# A nanobody against a Cytophagales response regulatory domain

The nanobody covered a mostly helical surface near its target's C-terminus, where valines and a leucine lay among charged side chains. That target was a response regulatory domain-containing protein from Cytophagales, possibly one domain of it. All structures and binding outcomes here were computed, and none was measured in an experiment.

Target sequence: MEPRILIIGRNLSVINILIDELEKFGRNVMGATDKPDIERLIQHHNPDLVVLGAGLSDKERDEMLVFLISVKANIKVQLIEKKEKSSPYDMVEFTNRKTVEWKVEQKLGKLIQK

Starting nanobody: QVQLVESGGRLVQTGGSLRLSCAASGDLSGVVLMGWFRQAPGKEREFVAAIGWFWPGTYYADSVAGRFTISRDNAKNTVALQMNSLKPEDTAIYYCAALEEQPDGDLYDYWGQGTQVTVSS

Numbering runs sequentially along each chain, with no antibody scheme. Initially, the binder's CDR1 and CDR2 lay over target Val100, Val104 and Leu108, while CDR3 met the basic target residues Arg27, Lys103 and Lys107. Each mutant was made from the running best and compared with it.

## CDR3 and CDR2 along the target helix

L107F decreased predicted affinity. The binder's Leu107, in CDR3, had nestled against target Lys103, Val104 and Lys107, with a backbone hydrogen bond to that last lysine. With phenylalanine, the complex could not be modelled reliably. A rigid ring may have fitted poorly among the lysines' hydrocarbon stems. The starting design stayed the running best.

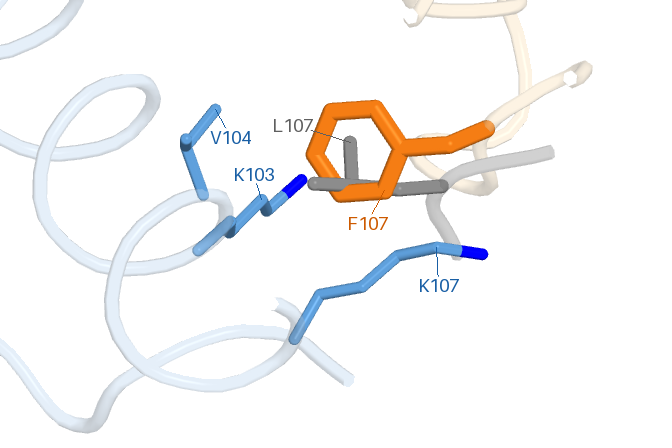
Binder edit L107F beside target Lys103, Val104 and Lys107, with the old side chain gray, the new one orange and target residues blue. These views use one predicted model apiece and draw its polar contacts as dashes; the text counts only contacts that most of the models share.

With W55F+P56D+Y108T, predicted affinity increased, and all three edits were carried forward. In CDR2, binder Trp55 had covered target Val100, Glu101 and Val104, and phenylalanine exchanged Val100 for Arg97. Binder positions 56 and 108 had no consistent partner before or after. Binder Tyr59 gained contact with target Val104 and a hydrogen bond to Glu105, while CDR3 loosened at binder Asp106 and Leu107. No single edit could be credited.

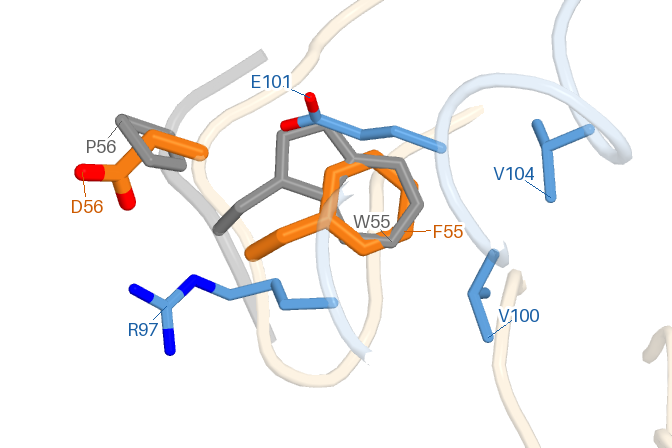
W55F and P56D near target Arg97, Val100, Glu101 and Val104.

F55R caused a large decrease in predicted affinity and was dropped. The binder's phenylalanine had rested on target Arg97, Glu101 and Val104, whereas the arginine mutant had no dependable placement. Arginine could in principle pair with that glutamate, but it probably covered the valine poorly and may have been repelled by target Arg97.

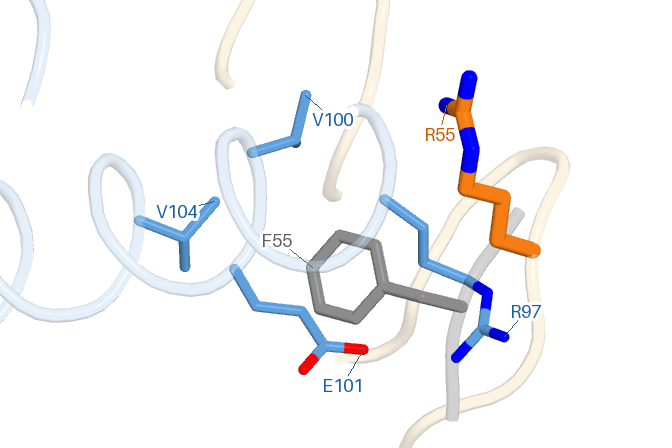
F55R with target Arg97, Val100, Glu101 and Val104.

Predicted affinity increased with F55W+D104N, which became the running best. The restored binder Trp55 again spanned target Val100, Glu101 and Val104, although binder Tyr59 lost Val104. In CDR3, binder Asp104 had lacked a partner, and asparagine just grazed target Phe25 and Gly26. Both directions of the Trp/Phe swap had now accompanied a gain, so the neighbouring edits may have mattered as much as the choice of ring.

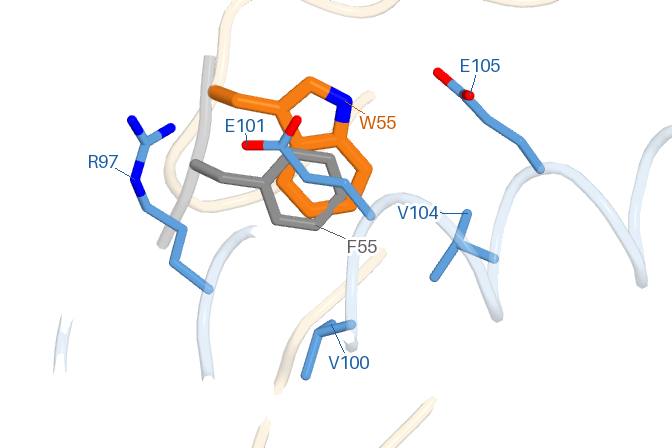
F55W with target Arg97, Val100, Glu101, Val104 and Glu105.

W55I+Y59R+E101F decreased predicted affinity sharply and was discarded. The binder shifted, and its Ile55 retained target Glu101 and Val104 but missed Val100. Binder Arg59 only skimmed target Leu108, losing the tyrosine's hydrogen bond to Glu105. The binder's own Glu101, in CDR3, had formed salt bridges with target Arg27 and Lys103, despite lying near the like-charged Glu2. Phenylalanine replaced those bridges with contact to target Val100. Any of these losses could have contributed.

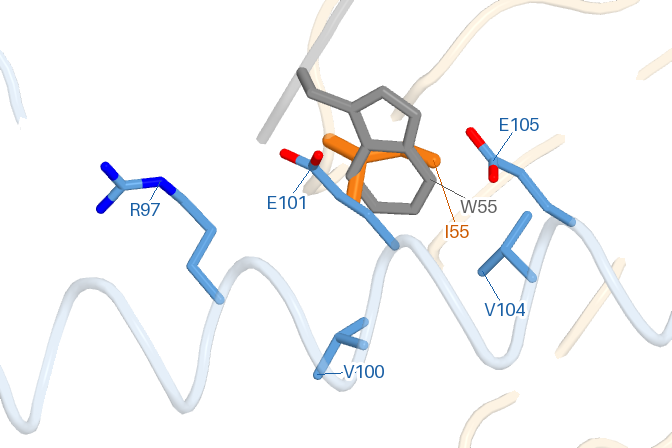
W55I with target Arg97, Val100, Glu101, Val104 and Glu105.

L107Y was also rejected, with a large decrease in predicted affinity. In the running best, binder Leu107 leaned on target Lys103, but tyrosine left the binding arrangement uncertain. Together with the phenylalanine result, this suggested that the site accommodated aromatic rings poorly, with or without a hydroxyl.

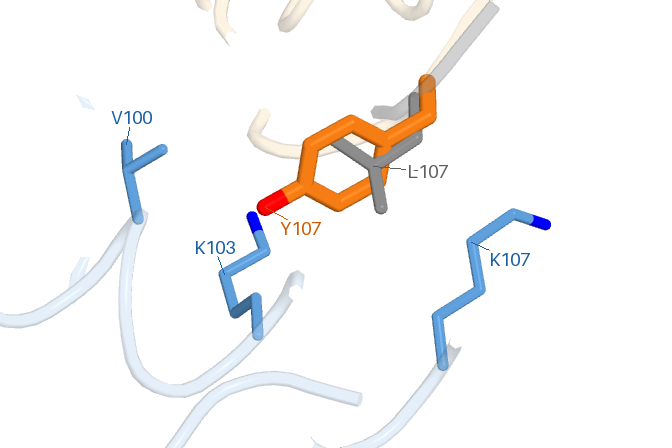
L107Y laid onto the earlier design's pose, with target Val100, Lys103 and Lys107.

## The valine patch and its charged borders

For L33K+P103L, predicted affinity decreased steeply, and neither edit was kept. Binder Leu33, in CDR1, had sat against target Val104 and Leu108, while binder Pro103 lightly brushed Lys24 and Phe25. No reliable complex emerged. Placing a charge against nonpolar side chains was a plausible cause, though losing the proline could also have reshaped CDR3.

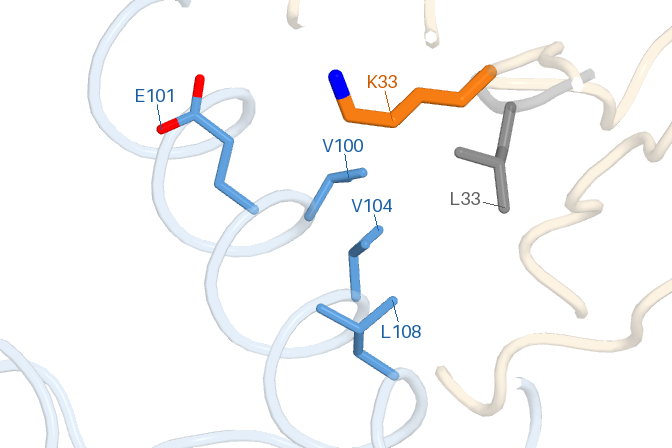
L33K with target Val100, Glu101, Val104 and Leu108.

Y59N decreased predicted affinity, leaving the running best in place. Binder Tyr59 had lain against target Glu105 and Leu108 and donated a hydrogen bond to the glutamate. Asparagine made no lasting contact, presumably because it was too short. Binder Trp55 also traded target Val104 for Arg97 and a hydrogen bond to Glu101, and binder Leu99 picked up Val104, but this evidently did not compensate.

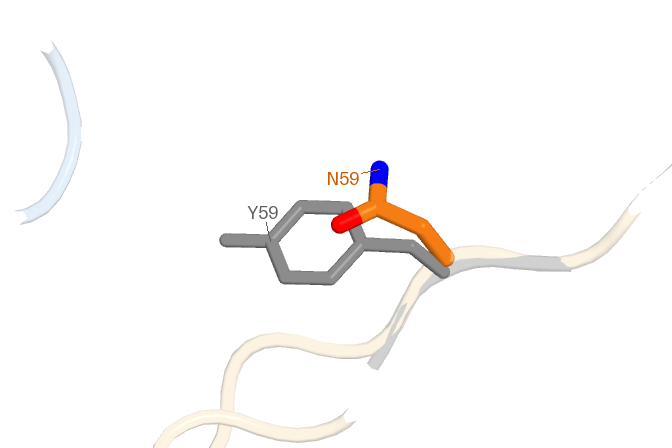
Y59N with the old binder laid onto the new pose and no target residue close enough to be drawn.

F54N+W55F+G57R left predicted affinity essentially unchanged and was not adopted. In CDR2, binder Phe54 had covered target Arg97 and Val100, while asparagine only grazed Arg97. Binder Phe55 touched target Arg97 and Glu101 but neither valine. Binder Arg57, replacing a glycine with no partner, formed salt bridges to target Glu101 and Glu105, and binder Asp109 paired with target Lys107. The new charge pairs may have offset the lost nonpolar contact.

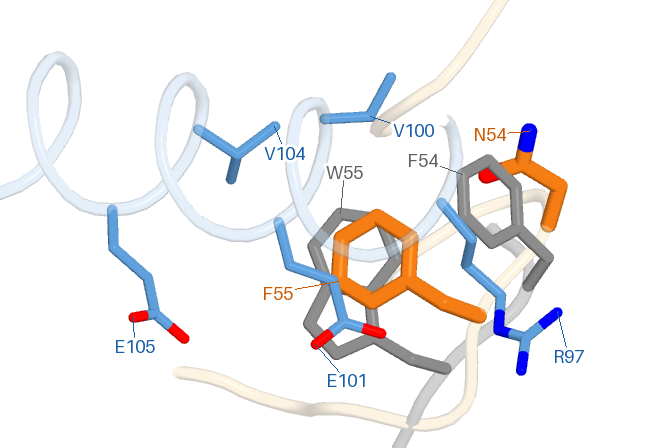
W55F and F54N with target Arg97, Val100, Glu101, Val104 and Glu105.

A large decrease in predicted affinity followed F54E+L99W+E101W, which was set aside without a trustworthy model of its complex. The edits removed binder Phe54 from target Arg97 and Val100, enlarged binder Leu99 beside target Lys107, and eliminated the acid that paired with target Arg27 and Lys103. Crowding in CDR3 and lost charge pairing were both possible explanations.

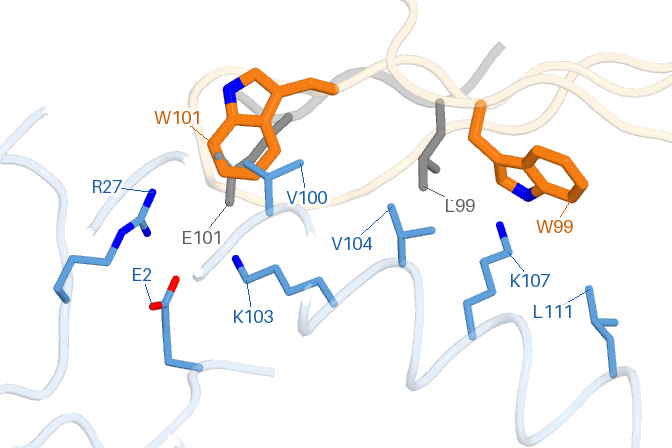
E101W and L99W with target Glu2, Arg27, Val100, Lys103, Val104, Lys107 and Leu111.

L33G+P103N+G105F decreased predicted affinity heavily and was dropped, its placement unresolved. Glycine removed the binder side chain that had met target Val104 and Leu108. In CDR3, asparagine replaced the proline near target Lys24 and Phe25, and a bulky ring replaced binder Gly105, whose backbone had hydrogen-bonded to target Lys103. The effects on packing and loop shape could not be separated.

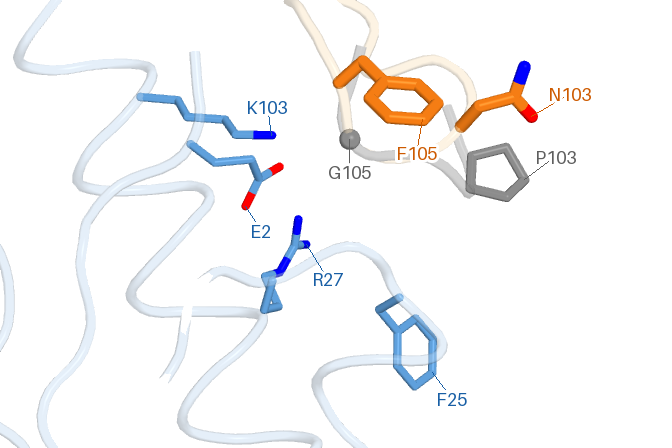
G105F and P103N with target Glu2, Phe25, Arg27 and Lys103.

F54G made no appreciable difference to predicted affinity, so the running best stood. The binder's contacts from this position to target Arg97 and Val100 disappeared, while binder Asp109 gained a salt bridge to target Lys107. The ring thus appeared dispensable: a side chain can touch the target yet contribute little overall.

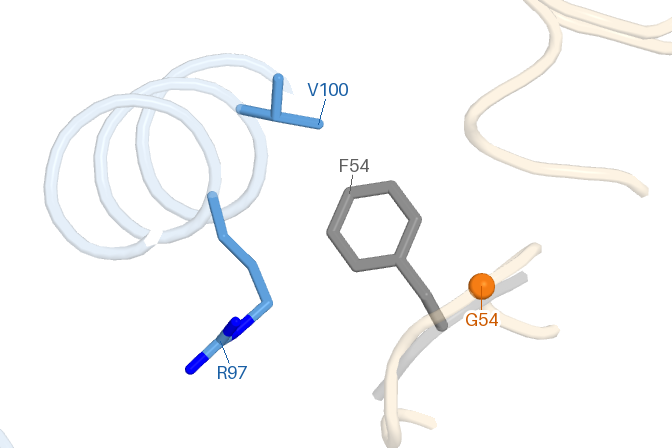
F54G with target Arg97 and Val100.

## The lysine edge and the CDR2 face

Predicted affinity decreased with G105Q, which was not kept. Binder Gly105's backbone hydrogen bond to target Lys103 gave way to a glancing contact. Binder Asp106 gained a hydrogen bond to the backbone of target Met1, and binder Leu107 reached target Val104 and Lys107, without rescuing the result. Glycine may have allowed a loop shape that was less favorable with a side chain attached.

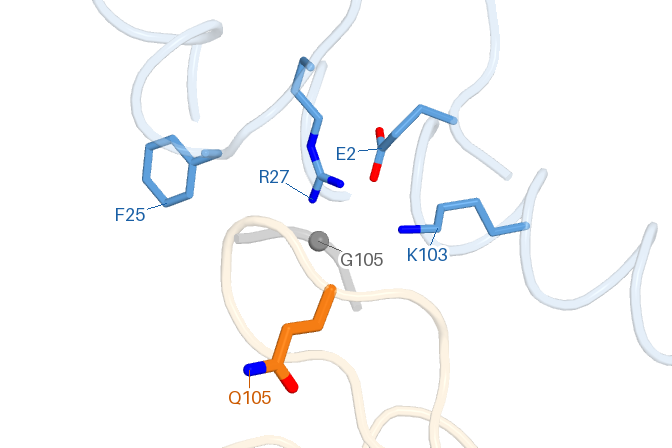
G105Q with target Glu2, Phe25, Arg27 and Lys103.

F54N+W55F+L99F decreased predicted affinity and was passed over. Binder Asn54 only brushed target Val100, but Phe55 covered target Arg97, Val100, Glu101 and Val104. Binder Phe99 kept the leucine's contact with target Lys107 and added Leu111, and CDR3 gained hydrogen bonds to target Met1. However, binder Tyr59 lost its hold on target Glu105, which may have outweighed those additions.

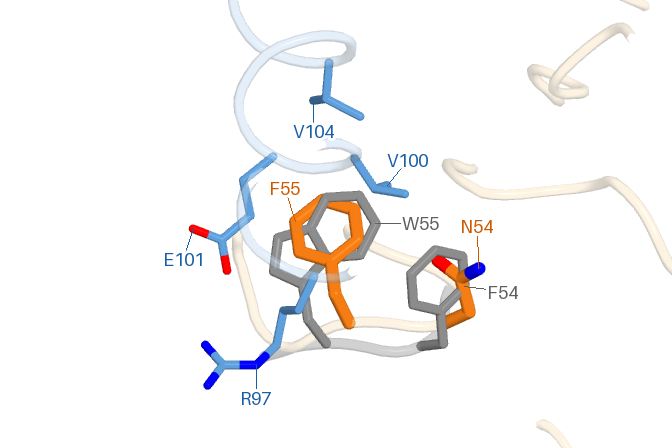
W55F and F54N near target Arg97, Val100, Glu101 and Val104, with the old binder laid onto the new pose.

V32L+Y59H+D109T brought a large decrease in predicted affinity and was discarded. Binder Val32 had touched target Val100, binder Tyr59 had engaged target Glu105 and Leu108, and binder Asp109 had grazed target Lys107. The mutant could not be positioned with confidence. Histidine's shorter reach was a reasonable suspect, given the result with asparagine, but the other edits could not be cleared.

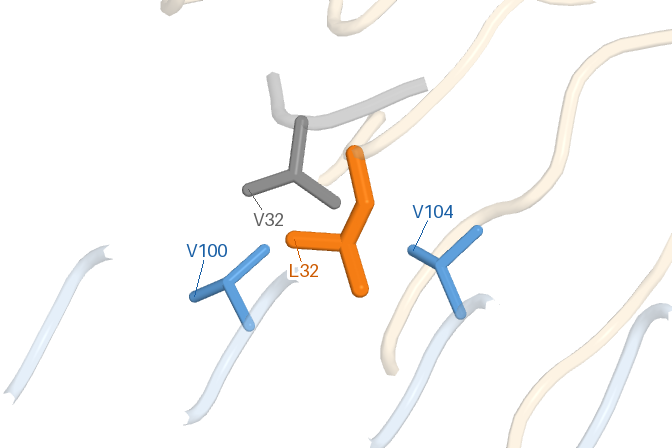
V32L with target Val100 and Val104.

With L107T, predicted affinity decreased greatly, and the leucine was retained. Threonine lost the contact with target Lys103, and binder Leu99 also came away from target Lys107, although binder Asp109 formed a salt bridge there. Since a smaller polar residue and two aromatics had all fared worse, the site seemed to favor leucine's particular size and nonpolar shape.

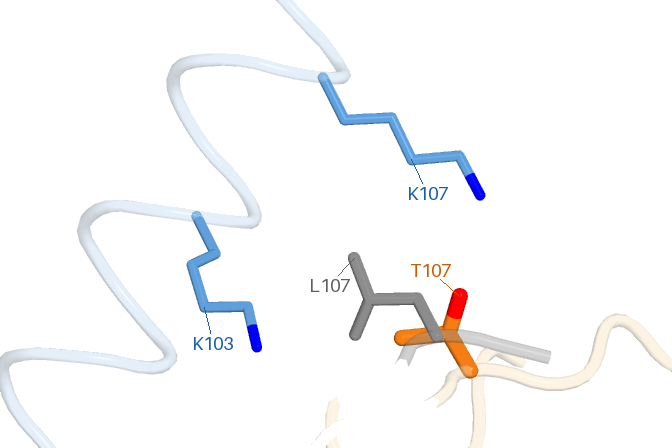
L107T with target Lys103 and Lys107.

L33F+Y59L+G105K decreased predicted affinity and was not carried forward. The binder shifted, with its Phe33 covering target Val100, Glu101 and Val104 and leaving Leu108. Binder Leu59 lost target Glu105 and scarcely reached Leu108. Binder Lys105 preserved the backbone hydrogen bond to target Lys103, touched Glu2 and bonded to the backbone of Phe25, but brought positive charge near target Arg27. That repulsion and the missing tyrosine may both have contributed.

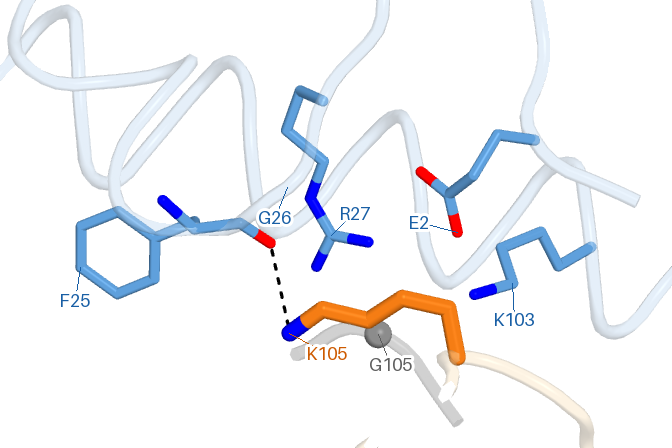
G105K with target Glu2, Phe25, Gly26, Arg27 and Lys103.

G52F increased predicted affinity and became the running best. Binder Gly52, in CDR2, had made no stable contact, whereas phenylalanine settled against target Glu101 and Val104, probably filling unused space. Binder Trp55 added target Arg97 and a hydrogen bond to Glu101, and binder Tyr59 regained target Val104. Binder Phe54 lost its contacts and Leu33 released target Leu108, apparently affordable losses.

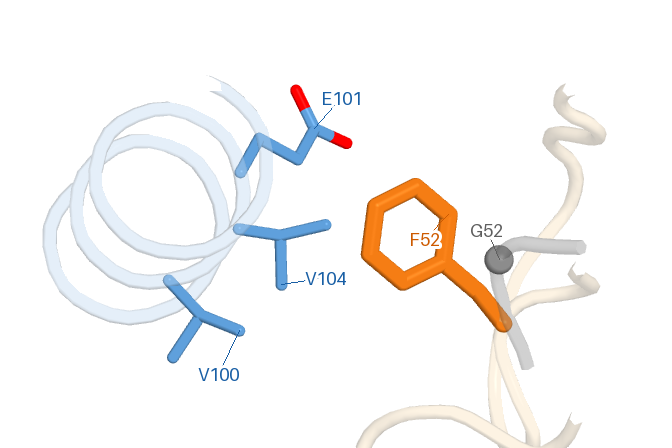
G52F with target Val100, Glu101 and Val104.

## The interface as a whole

That mutant was the best overall, carrying G52F+P56D+D104N+Y108T relative to the start. Its predicted affinity had increased greatly, and its interface was modelled with confidence.

Final nanobody: QVQLVESGGRLVQTGGSLRLSCAASGDLSGVVLMGWFRQAPGKEREFVAAIFWFWDGTYYADSVAGRFTISRDNAKNTVALQMNSLKPEDTAIYYCAALEEQPNGDLTDYWGQGTQVTVSS

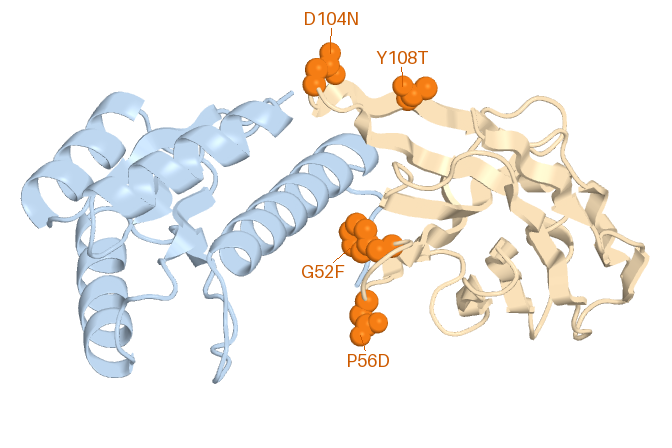
The whole final complex, with the target pale blue, the binder pale orange and side chains that differ from the start as orange spheres.

The predictions favored nonpolar coverage of target Val100, Val104 and Leu108, supplied by binder Val32, Leu33, framework Phe47 and the CDR2 aromatics. Single edits supported phenylalanine over glycine at binder position 52, a ring over arginine at 55, and tyrosine over asparagine at 59, where the hydroxyl reached target Glu105. Binder Phe54 appeared optional.

Along the target's basic edge, they favored leucine at binder position 107 and glycine at 105, both meeting target Lys103. The best design also kept binder Glu101 paired with target Arg27 and Lys103, and binder Leu99 and Asp109 against target Lys107, though none of these was edited alone.

The predictions argued against aromatics or threonine at binder position 107, positive charge at 55, shortening 59 and, less certainly, replacing Leu33. Extra salt bridges or hydrogen bonds did not by themselves ensure higher predicted affinity.